# Nanobody mutations at the surface of a ModE family regulator

The target is a ModE family transcriptional regulator from Bacteroidota, and the sequence used here may cover just one domain of it.

Target sequence: MKKFKFKYWVENEGEKFYGPGPNELVKRIHKEGSLSKAAAQMNMSYKKAWDLVQRLNKHAAEPLVILKKGGSHGGGAEITPYALKVIREYEKLEQKLSELLEQENNLLKIIK

Starting nanobody (VHH, 119 residues): QWQLVESGGGLVQAGGSLRLSCTASGFTFSDNSMGWYRQTAGNEREWVAFIFSDGDTIYADSVKGRFTISRDNAKNTVYLQMNSLKPEDTAVYYCATIRVDGGLAYWYWGQGTPVTVSS

The two are predicted to dock like this:
């Protein structure tokens, strides 16, 4: 059975800013309370995860992730209420796009 | 210079209600999201509720439907209306906001107001 798959992301000045990867990382930080554990679950290096968090906090309207002082053991971390709102809106839009693709299936009919 | 001062805590029977207040100073209140956390002895602070600068709200699952966060920007005050209180709601309640200073983000906390819910 043929079906649509899609990805989408928000860009900031031509660079990827928020999409499936960042959304997943922020959600895993929320669950684990740790940047290093969240990164490991995504097979992402700690350096890459740290760089991503810094870019998110720098370019978003409010910080998404707070790294805890004394979290030197690969970092206690938590997400902000702003991040919870961002996750909610990102996933709400994803659901709307999925519903649109289910309604607009002429391509699938042609391809069979 | 930033201050968050909580009030309204006390002793209440299970099933009862309390309203907590937090008065803020030293920053532009209407630009900041505000929140409530709570802490029991020997445990980490637990998120309870947040209200954004645009008025949107979110709640922890454990309090959804029982607690209501609200704000009055004219009084620089955030409130937590706590209804249908349970003994497990017993904690010190903290008002919180996020401060960005020198490119770093961190929590800024009030002193806390204790709440005891007796069975």
């Amino acid at each position: 059975m043929k079906k649509f798959k899609f990805k989408y992301w928000v860009e900031n000045e031509g660079e990827k800013f928020y999409g499936p990867g960042p959304n997943e990382l922020v959600k895993r930080i929320h669950k684990e309370g740790s940047l290093s554990k969240a990164a490991a679950q995504m097979n992402m290096s700690y350096k890459k995860a740290w760089d991503l968090v810094q870019r998110l906090n720098k370019h978003a309207a409010e910080p998404l992730v707070i790294l805890k002082k004394g979290g030197s053991h690969g970092g206690g971390a938590e997400i902000t209420p702003y991040a919870l709102k961002v996750i909610r809106e990102y996933e709400k839009l994803e659901q709307k796009l999925s519903e649109l693709l289910e309604q607009e299936n002429n391509l699938l009919k042609i391809i069979k | 210079q930033w201050q968050l001062v909580e009030s309204g805590g006390g002793l209440v029977q299970a099933g009862g209600s309390l309203r907590l207040s937090c008065t803020a100073s030293g920053f532009t209140f209407s630009d900041n999201s505000m929140g409530w956390y709570r802490q029991t002895a020997g445990n980490e602070r637990e998120w309870v509720a947040f209200i954004f600068s645009d008025g949107d709200t979110i709640y922890a699952d454990s309090v959804k439907g029982r607690f209501t966060i609200s704000r009055d920007n004219a009084k620089n005050t955030v409130y937590l209306q706590m209804n249908s209180l349970k003994p497990e709601d017993t904690a010190v309640y903290y008002c919180a906001t996020i401060r960005v200073d020198g490119g770093l983000a961190y929590w800024y906390w009030g002193q806390g107001t204790p709440v005891t819910v007796s069975s």

The site on the target combines helix residues (Q54, N57, P81, Y82, L84, K85, R88), strand residues (V65, I66, E78) and loop residues (E62, P63, K68, T80). Numbering runs sequentially along each chain and follows no antibody scheme. All structures and outcomes here are computed, and none has been checked by experiment.

## The aromatic residues of CDR3 and CDR2

W107K, in the binder's CDR3, is predicted to be deleterious relative to the starting design. The tryptophan lies against target I66, E78 and P81 and forms a hydrogen bond with E78. Lysine could in principle pair with that glutamate, but the mutant cannot be placed reliably on the target. A flexible, charged chain is probably a poor substitute for the broad ring, and W107 stays.

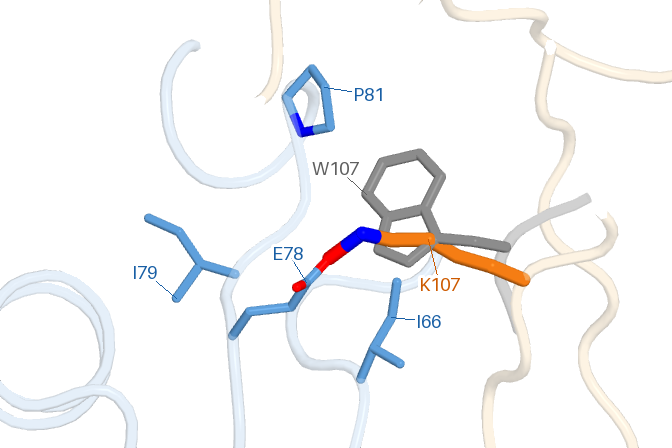
W107K beside target I66, E78, I79 and P81, with the old side chain in gray, the new one in orange and target residues in blue. Throughout, dashed lines are the polar contacts of just the one model drawn; the text goes by what most predictions agree on, which may be fewer bonds.

With F52W in CDR2, the nanobody is expected to be a weaker binder than the start. Binder F52 rests on target Y82 and K85, whereas the tryptophan mutant yields no trustworthy complex. The larger ring may not fit against this helix, though there are no new contacts to confirm it. The mutation is dropped.

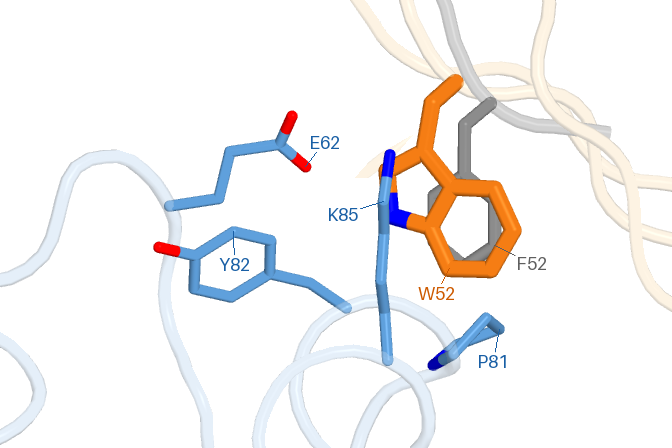
F52W with target E62, P81, Y82 and K85.

## Around target prolines P63 and P81

The CDR3 mutation I98T is predicted to be beneficial. Isoleucine touches target I66 and T80, while threonine sits against target P63 instead. A smaller, more polar side chain may let CDR3 settle more comfortably next to the target loop. This mutant becomes the best design so far.

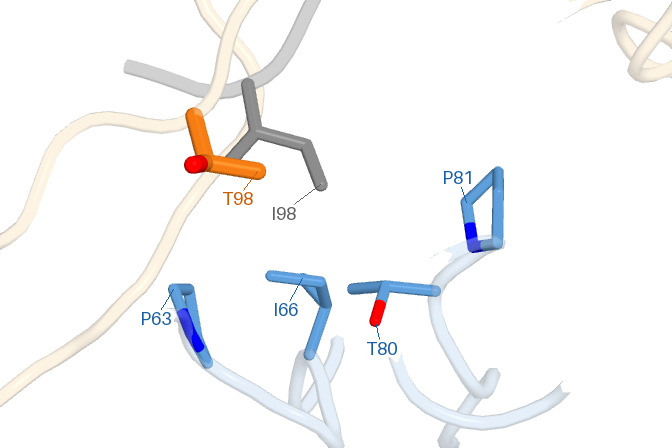
I98T among target P63, I66, T80 and P81.

Adding I58L in CDR2 together with A105P in CDR3 is expected to give a stronger binder. At position 58, leucine keeps the isoleucine's contact with target P81 and also reaches K85. At 105, proline keeps the alanine's contact with target P63 and adds I66, although binder V100 loses its hold on P63. Proline may stiffen the loop while offering more nonpolar surface, but the gain cannot be assigned to either mutation alone. Both are carried forward.

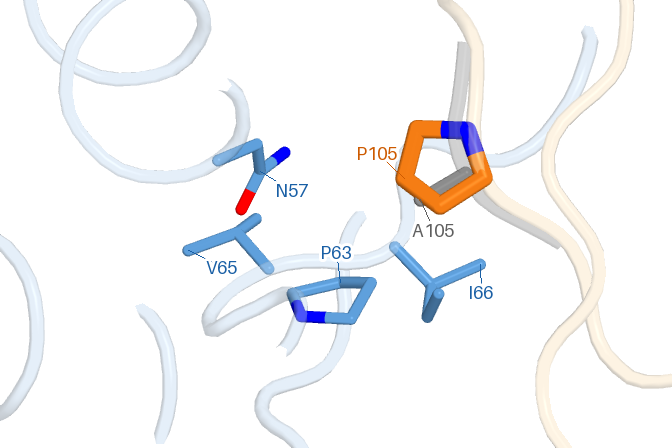
A105P with target N57, P63, V65 and I66.

F50Y, in CDR2, is predicted to be beneficial on top of these changes. The ring still lies on target P81, and its new hydroxyl forms a hydrogen bond with target E62. The likely advantage is that a carboxylate gains a partner at no cost to the existing packing. The best design so far now carries F50Y, I58L, I98T and A105P.

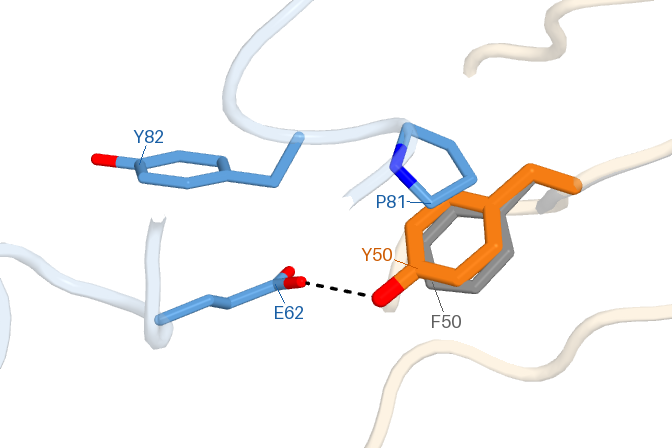
F50Y near target E62, P81 and Y82.

## The CDRs against the target's strands, loop and helix

Combining F52N in CDR2 with W107Y in CDR3 is predicted to be strongly deleterious. Binder F52 covers target E62, Y82 and K85, whereas asparagine only grazes E62. Tyrosine at 107 retains target I66 and the hydrogen bond to E78, against which it also packs, but gives up T80 and P81. Elsewhere, binder Y50 gains target Y82 and binder L58 gains target L84, while the salt bridge from binder D56 to target K85 disappears. Reduced aromatic coverage is a plausible cause, with each mutation's share unknown. Neither is kept.

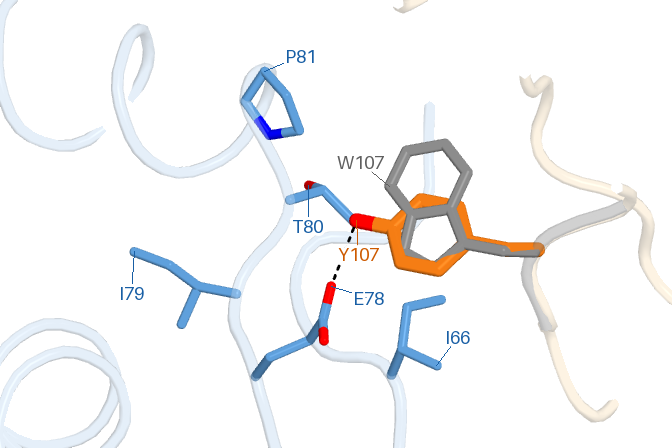
W107Y alongside target I66, E78, I79, T80 and P81.

The single CDR3 mutation W107S is expected to make a much weaker binder. In the best design so far, the tryptophan spans target I66, T80 and P81 and donates a hydrogen bond to E78. With serine, no dependable binding arrangement emerges. Its side chain is presumably too small to cover that surface, so tryptophan remains.

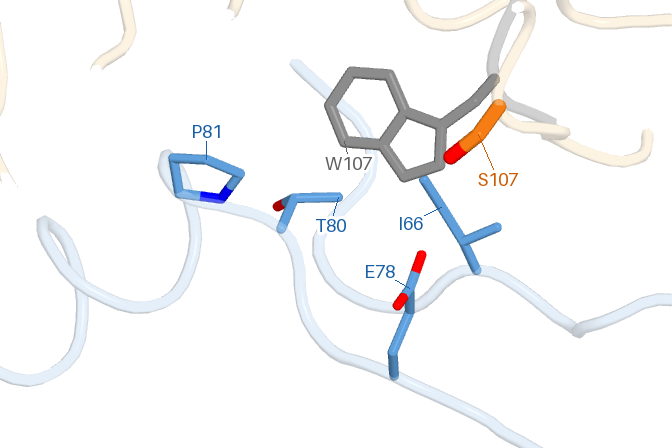
W107S with target I66, E78, T80 and P81.

Nearby in CDR3, P105M is predicted to be highly deleterious. The proline nestles against target N57, P63 and I66, and the methionine mutant's position on the target is uncertain. Methionine is also nonpolar, so hydrophobicity alone seems insufficient. Since both alanine and proline are accommodated, the position may need a compact residue. P105 is retained.

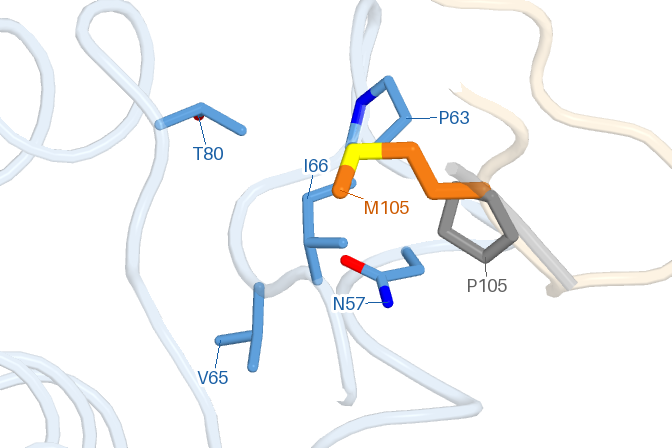
P105M, laid onto the earlier design's pose, with target N57, P63, V65, I66 and T80.

A mutant with S33R in CDR1 and T98M in CDR3 is expected to be a far weaker binder. Arginine replaces the serine's hydrogen bond to target E62 with packing and a salt bridge, and methionine extends the threonine's contact with target P63 to I66 and T80. However, binder E44 loses its salt bridge with target K68, binder W107 leaves target T80, and binder K64 comes close to the similarly charged target R88. The longer side chains may disturb the wider fit, though their effects cannot be separated. Both are discarded.

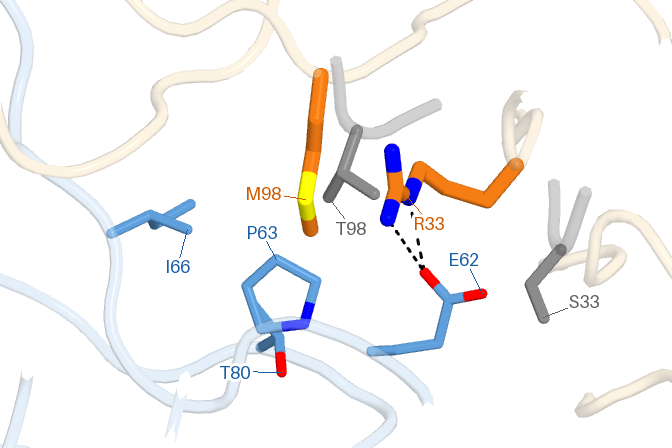
T98M and S33R with target E62, P63, I66 and T80.

F52K, in CDR2, is predicted to be severely deleterious. Lysine keeps the phenylalanine's contact with target E62 but loses Y82 and K85, and the nanobody shifts on the target. Binder Y50 now presses on target E62 and leaves P81, while binder L104 meets target W50 and I66. The framework contacts from binder E44 to target K68 and from binder W47 to target L84 vanish. This suggests that the phenyl ring helps set the orientation of the whole binder, and F52 stays.

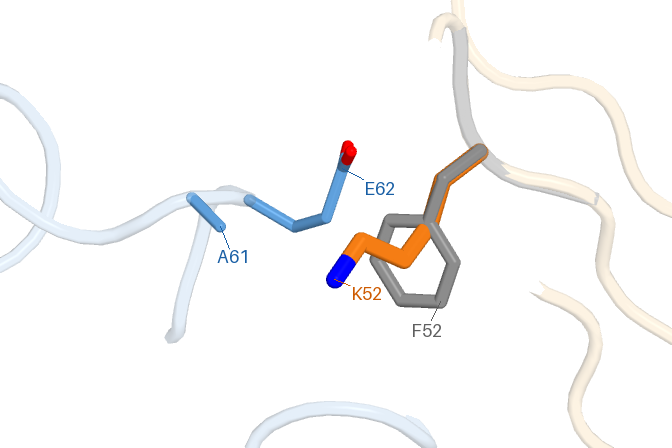
F52K with target A61 and E62, the old binder laid onto the new pose.

Pairing T98I with W107S in CDR3 is expected to produce a much weaker binder. The restored isoleucine adds target I66 and T80 to the threonine's contact with P63, but serine merely brushes I66 and E78, without the tryptophan's packing or hydrogen bond. Binder L104 picks up target W50 and L67, and binder P105 forms a backbone-to-backbone hydrogen bond with target L67. W107S alone already carries a large predicted penalty, so it could account for this result, and the added contacts do not rescue it. The pair is set aside.

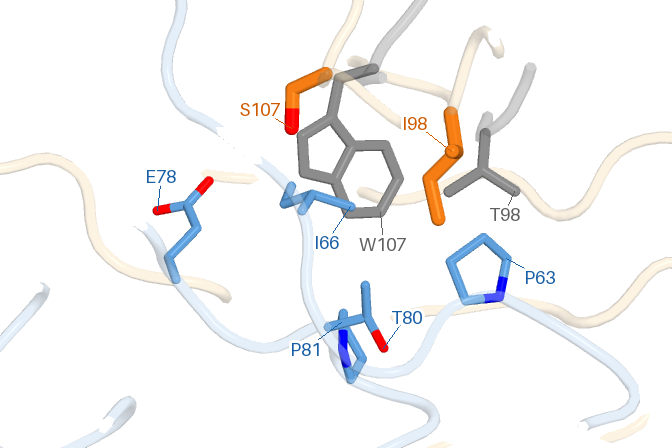
W107S and T98I among target P63, I66, E78, T80 and P81.

## CDR3 near target Q54 and E78

L104I, in CDR3, is predicted to be neutral. Leucine makes only glancing contact with target Q54, and isoleucine has no consistent partner on the target. Swapping these similar side chains at the edge of the interface probably changes little. The best design so far keeps L104.

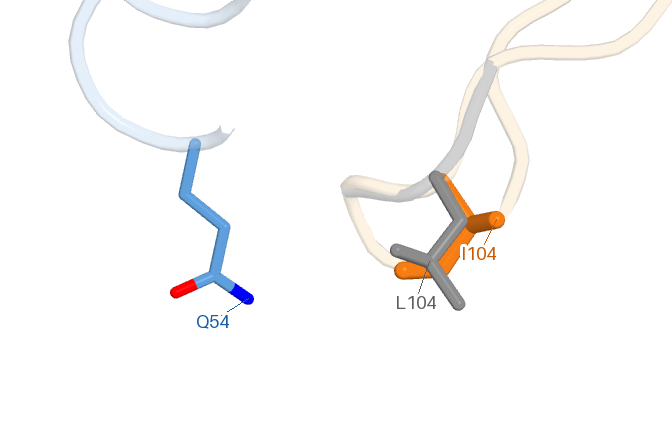
L104I next to target Q54.

W107K, now made in the best design so far, is expected to yield a far weaker binder. It removes the CDR3 ring that covers target I66, T80 and P81 and hydrogen-bonds to E78, and the modelling again finds no convincing complex. The mutations gathered since the start apparently do not make this tryptophan dispensable, and it is kept.

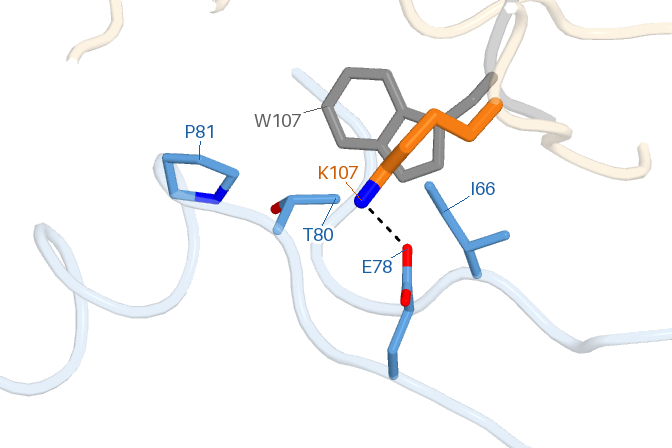
W107K with target I66, E78, T80 and P81.

## CDR1 and CDR2 near target E62 and the helix face

In CDR1, S33V is predicted to be strongly deleterious. The serine hydroxyl forms a hydrogen bond with target E62, and the valine mutant has no reliable placement. Valine cannot make that bond and would put a branched, nonpolar group beside the carboxylate. A small donor may therefore suit the position best, which is consistent with the arginine mutant, although that one also carries T98M. S33 remains.

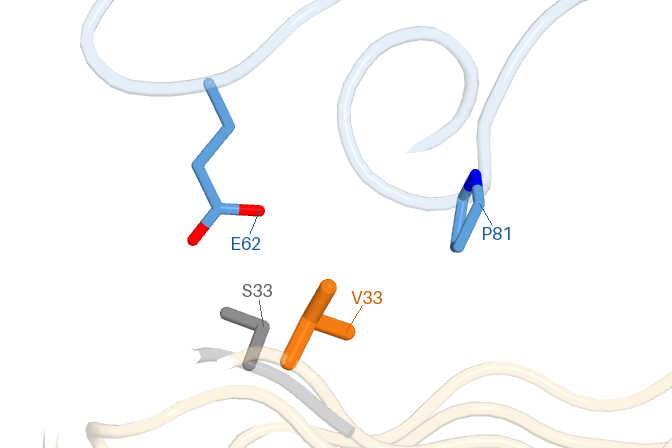
S33V near target E62 and P81.

The CDR2 mutation L58E is predicted to be roughly neutral. Leucine touches target P81, whereas glutamate lies along target K85 and forms a salt bridge with R88. Trading a nonpolar contact for a charge pair that is probably exposed to water seems to come out about even. L58 is kept.

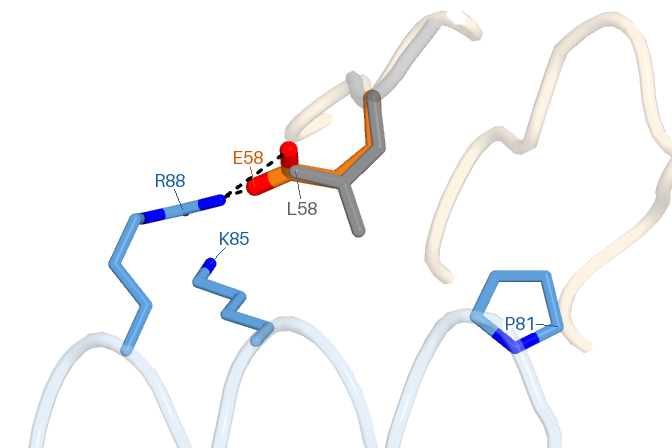
L58E with target P81, K85 and R88.

With F52Y in CDR2, a much weaker binder is expected. Tyrosine retains target Y82 and K85, adds packing on P81 and hydrogen-bonds to the P81 backbone. It loses the phenylalanine's contact with target E62, and the salt bridge from binder E44 to target K68 breaks. Accommodating the hydroxyl may strain the fit, but the contacts do not readily explain so large a drop. The mutation is not adopted.

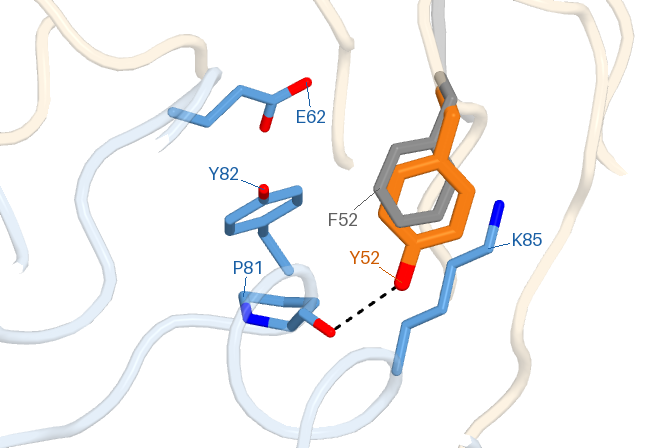
F52Y beside target E62, P81, Y82 and K85.

## The whole interface

The best design overall carries F50Y, I58L, I98T and A105P. It is expected to be a much stronger binder than the starting nanobody, and its interface is modelled with confidence.

Final sequence: QWQLVESGGGLVQAGGSLRLSCTASGFTFSDNSMGWYRQTAGNEREWVAYIFSDGDTLYADSVKGRFTISRDNAKNTVYLQMNSLKPEDTAVYYCATTRVDGGLPYWYWGQGTPVTVSS

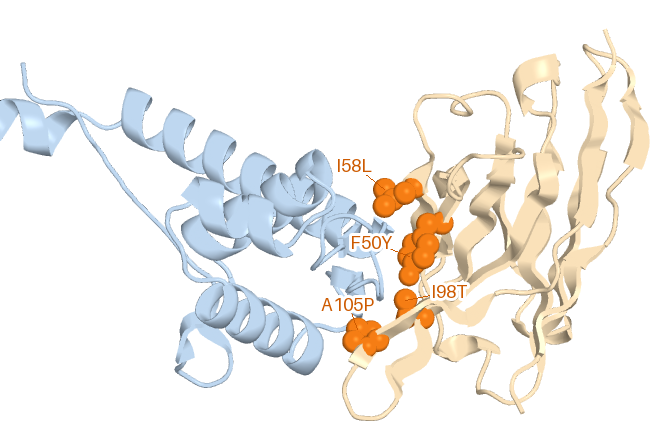
The whole final complex, with the target in pale blue, the binder in pale orange and the side chains that differ from the start as orange spheres.

The predictions favor a binder anchored by aromatic residues: tryptophan at 107, covering target I66, T80 and P81 while bonding to E78, and phenylalanine at 52, against target E62, Y82 and K85. They also favor hydroxyl groups directed at target E62, supplied by binder S33 and Y50, and compact residues against target P63, namely binder T98 and P105.

Around this core, binder W47 rests on target P81 and L84, and binder E44 and D56 pair with target K68 and K85 respectively, although no mutant tests these positions directly. There is some latitude at binder position 58, where leucine and glutamate fare alike, and at 104, where leucine and isoleucine do.

The predictions argue against lysine or serine at 107, valine at 33, methionine at 105 and replacing F52, even with another aromatic residue. They also caution against chasing extra local contacts at the expense of the wider interface, and favor small changes that leave the aromatic anchors in place.